Scientist: The starting design is a nanobody against a peptidyl-prolyl cis-trans isomerase.

Target: MADTPETLTLTLDGGDVTIKFRPDLAPKHVERIAELANEGFYDGVPFHRVIPGFMAQGGDGGRGDGTGGSSKPNLKAEFSAEPHVRGVCSMARTNQPDTANSQFFIVFDDARFLDKQYTVWGEVTDGMDLIDALPKGEPPRAPGKIVKARAA

Nanobody: EVQLLESGGGLVQPGGSLRLSCAASGFNFDNIYPSWVRQAPGKGPEWVSGIINIVGKTYYADSVKGRFTISRDNSKNTLYLQMNSLRAEDTAVYYCAKYDYASVRGDDDYRGQGTLVTVSS

Backbone model:
């Protein structure tokens, strides 16, 4: 049996971003992200919504327009008291709490208005400058893409 | 019922000004990221500006920085876009968009019917 994944590596054009998983906060979301990453689901997927000073959102896996997700069932929310601060990785969803699937976002700057309303599953430990450098927009004209995502 | 109603568009000469309004109803405006998006004839949508409603932090596309100002009045559930120094390339239908902060797009991601801005001499 393989060890429980500890990190997610997102390879972007400019290098690698390392994210520490937080299964203590969101075990099912960590499992989902790791599973999709290692299946290649995130490979080539753009950050389709990047708002400077707020967050970078990606992980659509379909059309890259924010409407997509995986064929796996939606996840129940795993809300916690973990604050949404710079480098936090959290899970996108519809306006219904139990609809997370594959899309996620990485927080640029304090976004405490998200606390207890979105599932925190990880935190960036290296490469946040590469996230800072992602093309901006909703959608960006030339979106940054995940070249490869792998969990270990 | 969630509704977004844009107004304030019209015909204006280059260099002129317009102020757009978006009246929101049927949801709590305070806890969202209201945005302006425009679509020129024959082109795809282009994000213009957004505001983090609870804290008032504003963001702008490079094409409008220094000319447009987004604001809101939470007591009136209303979003504004002040457009100065208008150019022909600003001609578009302008939409107010309701996004949850980190939404997966779906049927609940609305924009209104839009208001037309025509910048022409």
């Amino acid at each position: 049996m393989a060890d429980t994944p500890e990190t997610l590596t997102l390879t972007l054009d400019g290098g690698d971003v390392t994210i520490k998983f937080r299964p203590d906060l969101a075990p099912k979301h960590v499992e989902r992200i790791a599973e999709l990453a290692n299946e290649g689901f995130y490979d080539g997927v753009p950050f389709h919504r990047v708002i400077p000073g707020f967050m970078a959102q990606g992980g659509d896996g379909g059309r890259g327009d924010g409407t997509g997700g995986s064929s796996k069932p939606n996840l129940k929310a795993e809300f916690s008291a973990e604050p949404h601060v710079r480098g936090v990785c959290s899970m996108a969803r519809t306006n219904q709490p139990d609809t997370a699937n594959s899309q996620f976002f990485i927080v640029f700057d304090d976004a405490r208005f998200l606390d207890k309303q979105y599932t925190v599953w990880g935190e960036v430990t290296d490469g946040m400058d590469l996230i800072d450098a992602l093309p901006k927009g909703e959608p960006p004209r030339a979106p940054g893409k995940i070249v490869k995502a792998r969990a270990a | 019922e969630v509704q977004l109603l844009e107004s304030g568009g019209g015909l204006v000469q280059p260099g002129g000004s317009l102020r757009l309004s978006c009246a929101a109803s049927g949801f709590n405006f305070d806890n969202i990221y209201p945005s302006w998006v425009r679509q020129a004839p024959g082109k795809g949508p282009e994000w213009v500006s957004g505001i983090i409603n609870i804290v008032g932090k504003t963001y702008y596309a490079d094409s409008v920085k220094g000319r447009f100002t987004i604001s809101r009045d939470n007591s009136k559930n209303t979003l504004y876009l002040q457009m100065n120094s208008l150019r022909a390339e600003d001609t578009a239908v302008y939409y107010c968009a309701k996004y949850d902060y980190a939404s997966v797009r779906g049927d609940d991601d609305y924009r209104g019917q839009g208001t037309l801005v025509t910048v022409s001499s």

How does it sit?

Colleague: Numbering each chain sequentially, CDR3 residues 101 to 105 run from the target's hydrophobic F54, F113 and L114 to its loops at R93 and G66. In CDR2, I52 also meets target F54 and F113, while Y59 rests on target residues 51 to 53. Framework E46 pairs with target R141. These structures and every effect on binding are computational predictions, not measurements.

Scientist: Tell me if the binder mutation S103->G compromises binding.

Colleague: No, predicted binding is about the same, and the start remains the parent. The hydrogen bond to target Q57 uses the backbone, so glycine keeps it, and adds one to target R93.

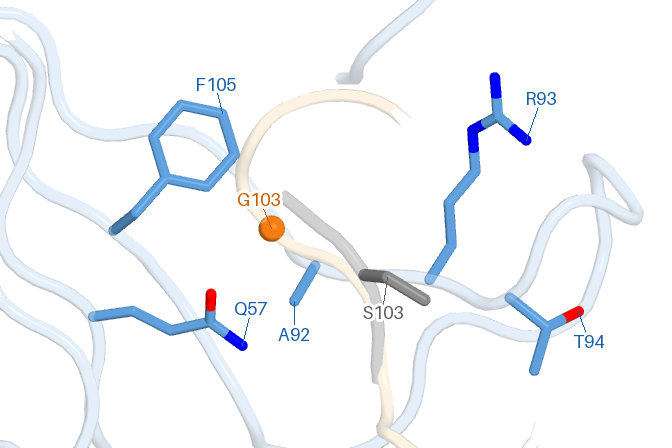
S103->G near target Q57 and R93, with the old side chain gray, the new orange and target residues blue. Here and below, any dashes link polar atoms that lie close in one sampled model; a bond that most other predictions lack is treated as absent in the text.

Scientist: How would you characterise the impact of Y101->A, A102->G and S103->G on the bound state?

Colleague: It is predicted to be destabilised, with no reliable pose. Removing the ring that meets target F54, F113 and L114 may cost packing, and consecutive glycines may loosen the loop.

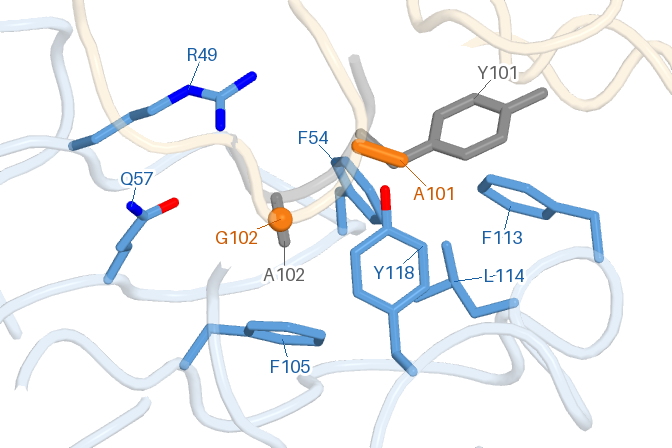
Y101->A and A102->G near target F54, F105, F113 and L114.

Scientist: Claim: the Y59->I, D100->Y, A102->E mutant and the parent bind about equally. True or false?

Colleague: False; predicted binding is far worse, and the placement is uncertain. Burying a charge where A102 meets target F105 and Y118 could be costly, though the other mutations may contribute.

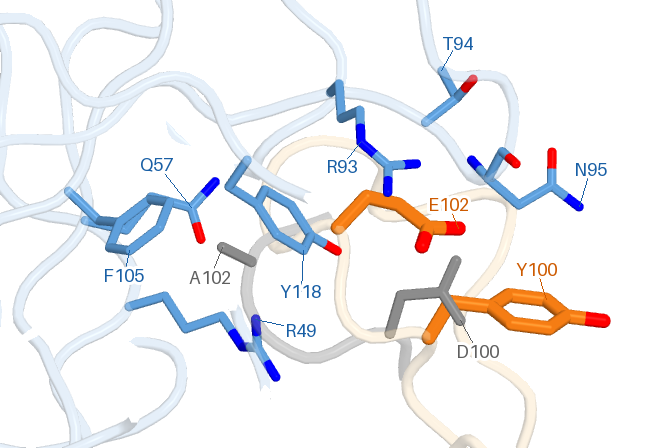
A102->E and D100->Y near target R49, N95, F105 and Y118.

Scientist: Does Y99->R compromise binding?

Colleague: It doesn't; it strengthens predicted binding, and this mutant becomes the parent. Tyrosine only grazes target R49 and E138, whereas arginine forms a salt bridge with E138. That apparently outweighs both the like charge of nearby R49 and the loss of binder K57's bridge to target D109.

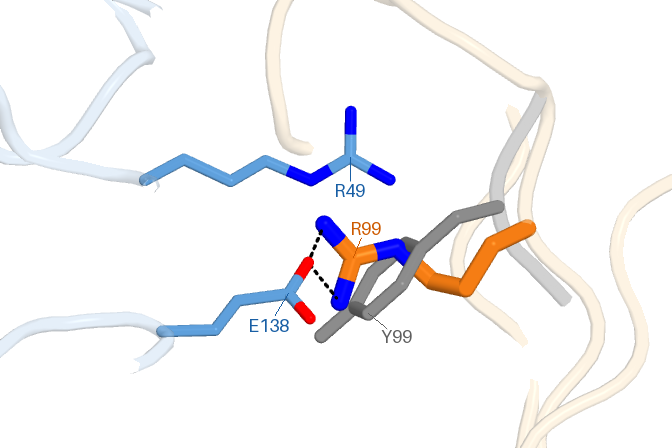
Y99->R near target R49 and E138.

Scientist: What do Y59->Q and R99->S do to the bound state?

Colleague: They are predicted to destabilise it greatly, leaving no dependable pose. Serine cannot form the salt bridge to target E138, and glutamine lacks the ring that covers target I51, G53 and F54. Either loss could matter.

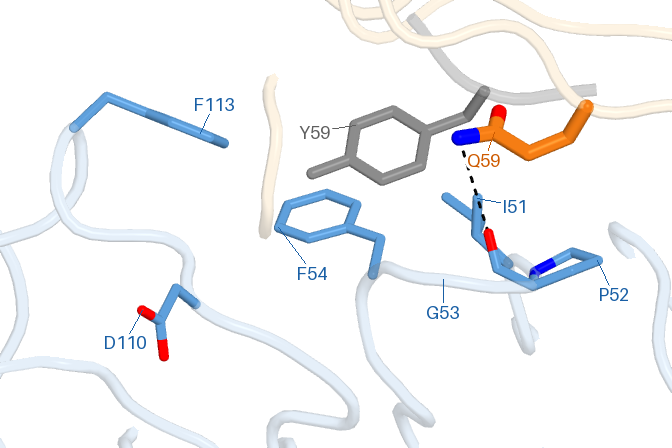
Y59->Q near target I51, G53 and F54.

Scientist: Claim: the I52->V, Y101->D, A102->P mutant matches the parent. True or false?

Colleague: False; it is predicted to bind worse. The pose shifts, binder V52 loses target F54, and D101 trades hydrophobic packing for a hydrogen bond to target Y118. Proline takes over some packing but lacks an amide hydrogen, which may explain the lost backbone bond to target R93.

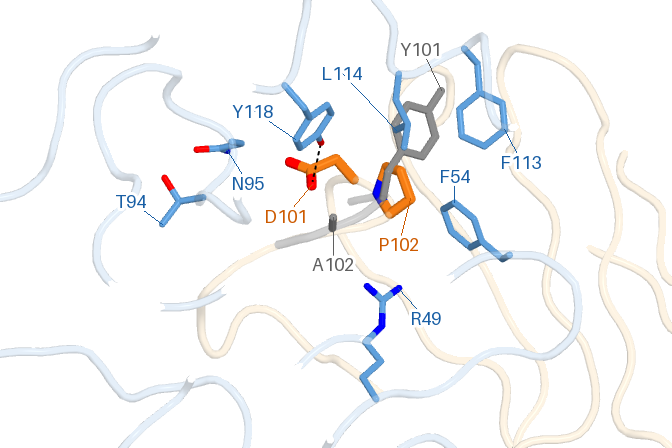
A102->P and Y101->D near target F54, F113, L114 and Y118.

Scientist: Tell me if R99->N with R105->Q compromises binding.

Colleague: Yes, predicted binding is compromised. Binder N99 hardly reaches target E138. Binder Q105 keeps the backbone bond to target G66, but loses arginine's packing on that loop and its hydrogen bond to target D65.

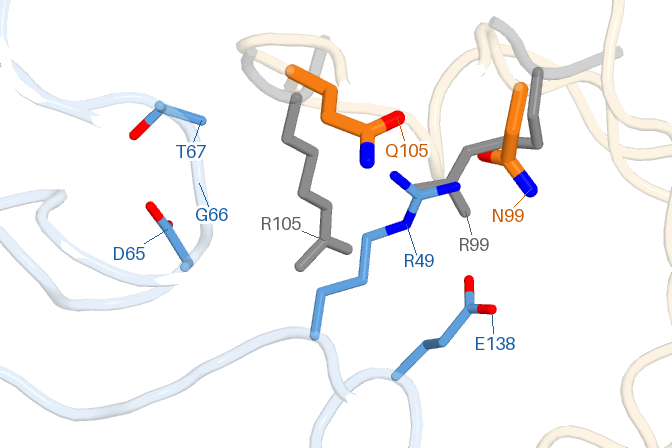
R105->Q and R99->N near target D65, G66, T67 and E138.

Scientist: How do Y59->F, D100->Q and Y101->W affect the bound state?

Colleague: The modelled bound state is destabilised. Binder W101 loses tyrosine's contact with target Y118, but F59 still covers the target's I51 patch and Q100 adds packing against target N95. The contacts offer no clear explanation.

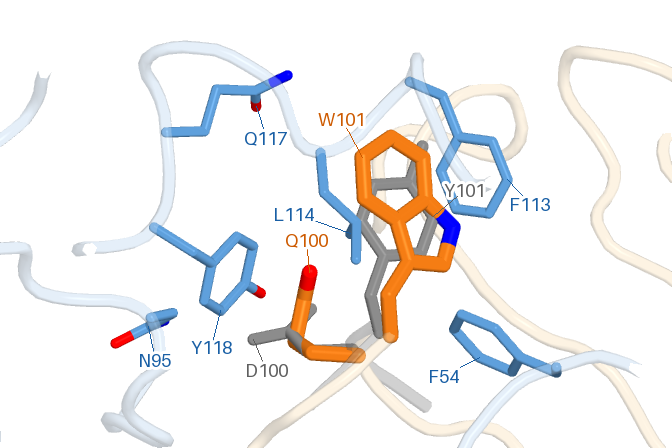
Y101->W and D100->Q near target N95, F113, L114 and Y118.

Scientist: True or false: I52->Y, R99->K and A102->Q leave binding about equal?

Colleague: False; computed binding is far worse, with no trustworthy pose. Lysine keeps the charge, but tyrosine may crowd target F54 and F113, and glutamine brings a polar amide toward target F105. Their effects cannot be separated.

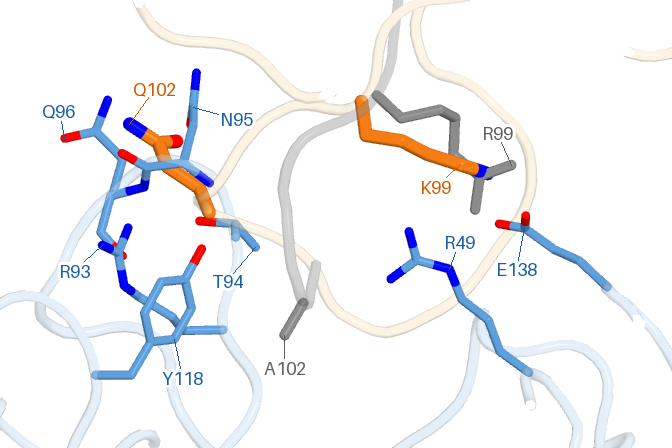
A102->Q and R99->K laid onto the parent's pose, near target R49, R93, Y118 and E138.

Scientist: Do Y59->W and R99->Y compromise binding?

Colleague: Yes, severely in the prediction, and the binder has no settled placement. Restoring Y99 gives up the bridge to target E138, but the start holds a pose with that same tyrosine. This implicates W59, perhaps too bulky beside target G53.

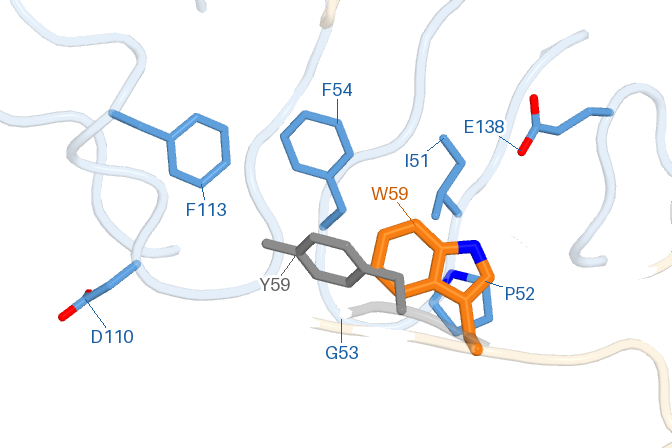
Y59->W near target I51, P52, G53 and F54.

Scientist: How would you characterise the impact of R99->E and D107->E?

Colleague: The bound state is predicted to be destabilised. Binder E99 pairs with target R49 but sits near the like charge of E138, while position 107 loses its faint contact with target N95. Binder R105 now bridges to target E138, apparently without compensating.

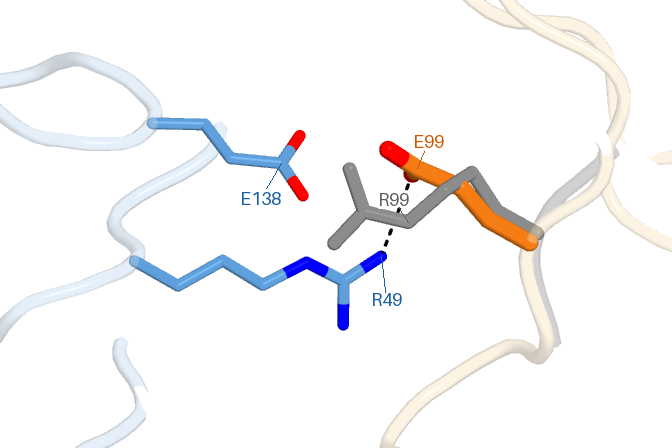
R99->E near target R49 and E138.

Scientist: Claim: the K57->L, A102->L mutant binds about as well as the parent.

Colleague: False; it is expected to bind worse. Binder position 57 swaps a hydrogen bond to target D110 for packing on target F113. L102 reaches target L114 but loses F105 and R93, and neighbouring hydrogen bonds to target Q57, D65 and G66 disappear. Leucine's shape may displace the loop.

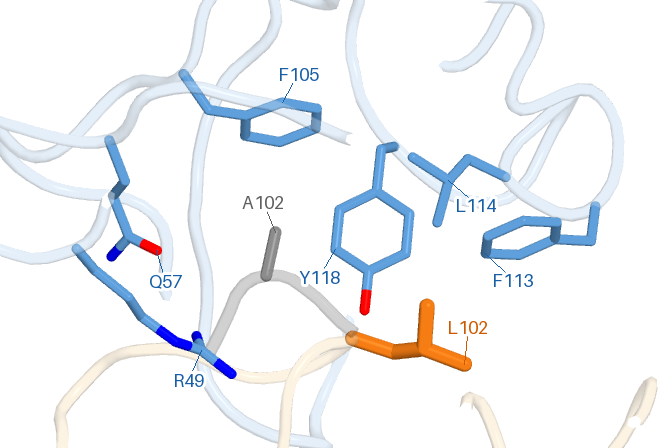
A102->L near target Q57, F105, L114 and Y118.

Scientist: Tell me if Y59->T with Y101->H compromises binding.

Colleague: Yes, predicted binding falls sharply, and no pose is convincing. The parent's tyrosines cover separate hydrophobic patches, around target I51 and L114, and smaller polar residues probably cover them poorly.

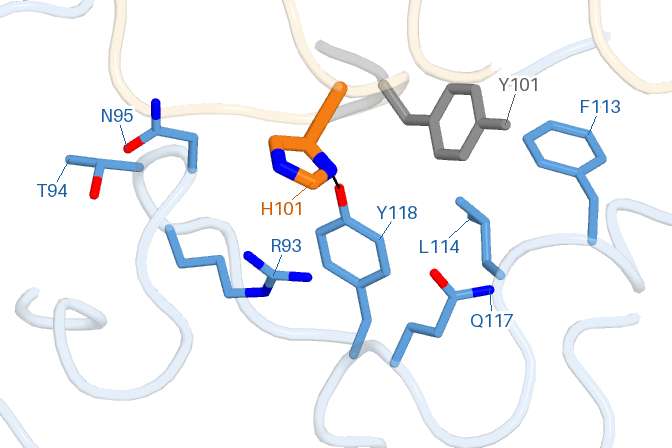
Y101->H near target F113, L114 and Y118.

Scientist: What happens to the bound state with Y59->R and S103->M?

Colleague: It is predicted to be strongly destabilised, with the placement unresolved. Arginine brings charge toward target I51 and F54, and methionine may not fit where the binder's backbone approaches target Q57.

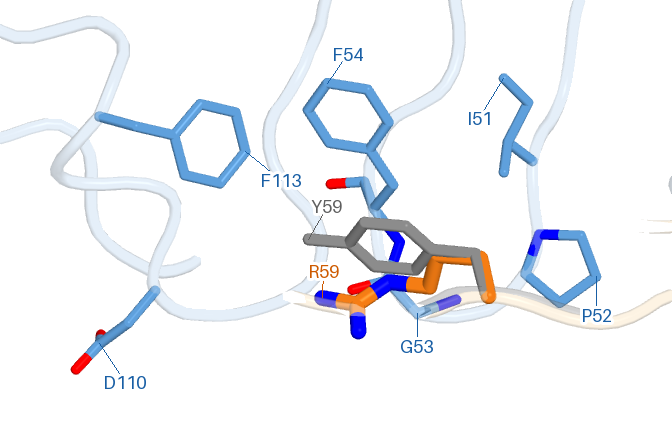
Y59->R laid onto the parent's pose, near target I51, G53 and F54.

Scientist: Claim: the I32->V, P34->L, S103->G mutant and the parent bind about equally.

Colleague: False; the mutant is predicted to bind better and becomes the parent. Neither CDR1 position touches the target steadily, before or after, and G103 keeps the bond to target Q57. Binder R99 gains packing on target R49, and D100 a hydrogen bond to target N95. The effect may be indirect, through loop shape; S103->G alone makes little difference in the starting design.

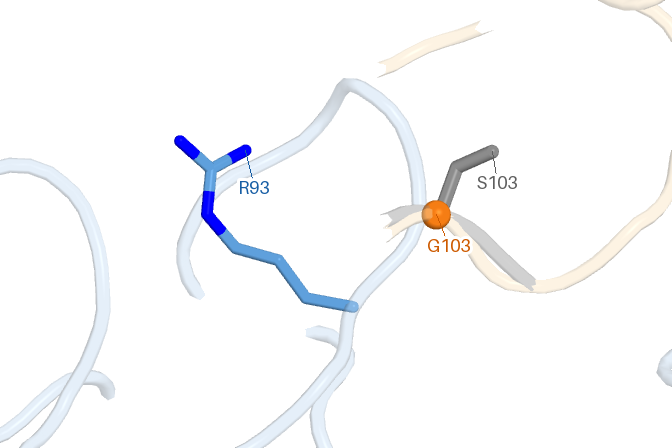
S103->G near target R93.

Scientist: Does A102->M compromise binding?

Colleague: No, predicted binding is about level, so the parent keeps alanine. Methionine retains the bonds to target R93 and Y118 and extends the packing to target F54, M55, Q57 and L114. There is evidently room, though restraining a flexible side chain may offset the gain.

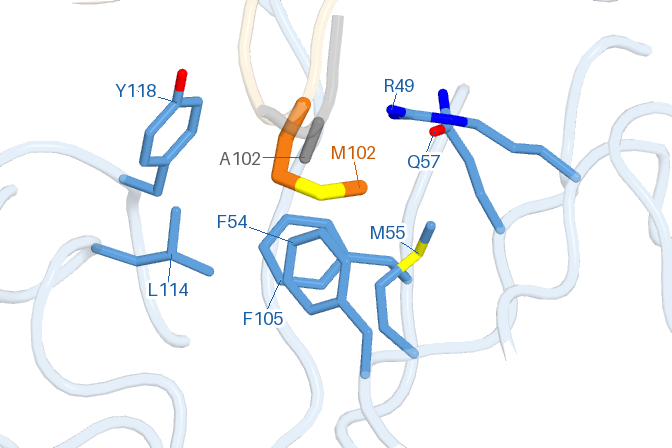
A102->M near target F54, M55, Q57 and F105.

Scientist: How do I52->N, Y59->F and R105->Q affect the bound state?

Colleague: It is greatly destabilised in the prediction. The pose shifts, with binder N52 leaving target F54 and F113 to hydrogen-bond to the target backbone at G53 and D110. F59 slips off target I51 and F54, Q105 only brushes target G66, and framework W47 loses target I51 and E138. Lost hydrophobic anchoring plausibly contributes.

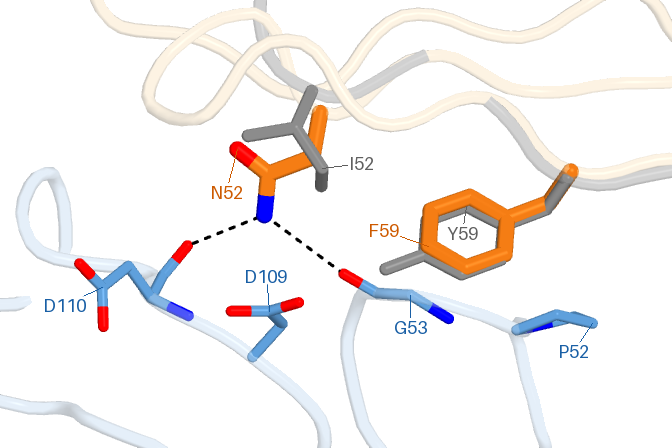
Y59->F and I52->N near target P52, G53 and D110, with the parent laid onto the new pose.

Scientist: True or false: the Y101->L, A102->V mutant and the parent bind about equally?

Colleague: False; predicted binding improves, and both mutations are kept. L101 gives up target F113 but retains L114, Y118 and the backbone bond to R49. V102 keeps alanine's contacts and adds target F54, M55, Q57 and L114, while binder V55 picks up target F113. Methionine reaches the same residues without benefit, so the gain may reflect valine's compactness, the leucine, or both.

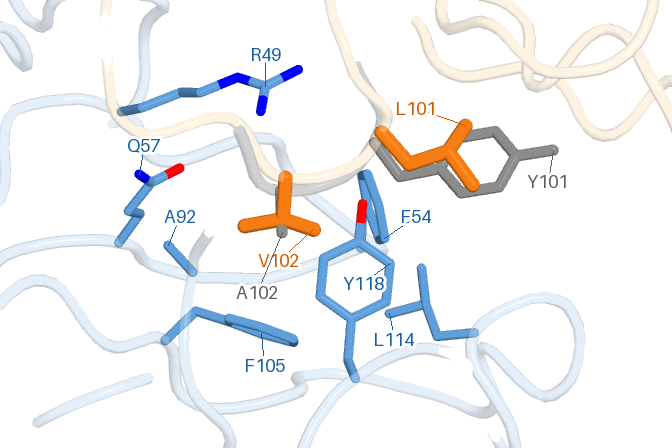
A102->V and Y101->L near target F54, F105, L114 and Y118.

Scientist: Which design is best overall?

Colleague: That one, predicted to bind far better than the start. It carries I32->V, P34->L, Y99->R, Y101->L, A102->V and S103->G.

Sequence: EVQLLESGGGLVQPGGSLRLSCAASGFNFDNVYLSWVRQAPGKGPEWVSGIINIVGKTYYADSVKGRFTISRDNSKNTLYLQMNSLRAEDTAVYYCAKRDLVGVRGDDDYRGQGTLVTVSS

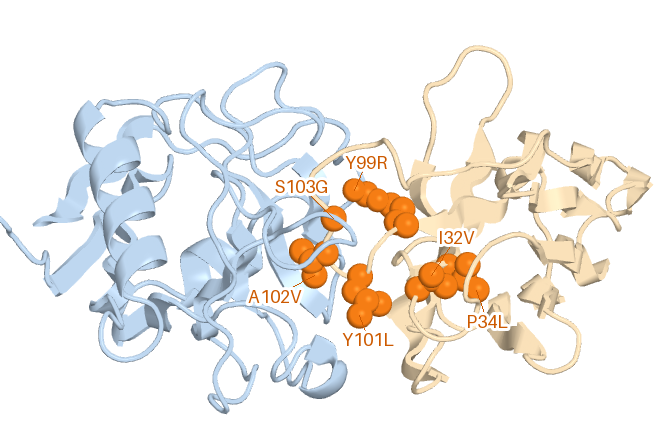
The final complex, with the target pale blue, the binder pale orange and side chains that differ from the start as orange spheres.

Scientist: What does this target want from a binder?

Colleague: The predictions favor a CDR3 that fills the hydrophobic pocket around target F54, F105, L114 and Y118 while its backbone bonds to target R49, Q57 and R93. On the binder, that means leucine at 101 paired with valine at 102, and a small residue at 103. Arginine at 99, facing target E138, is the only improvement traced to a single mutation. The best design also keeps I52 against target F54 and F113, Y59 over the target's I51 patch, and R105, although these are only varied alongside other positions.

The predictions disfavor mutants that replace binder Y59 or R99, or put polar residues at 52, small or charged ones at 101, or glutamate, glutamine, proline or leucine at 102. Those warnings come from combined mutations, but they suggest that extra packing helps only when the loop's backbone hydrogen bonds survive.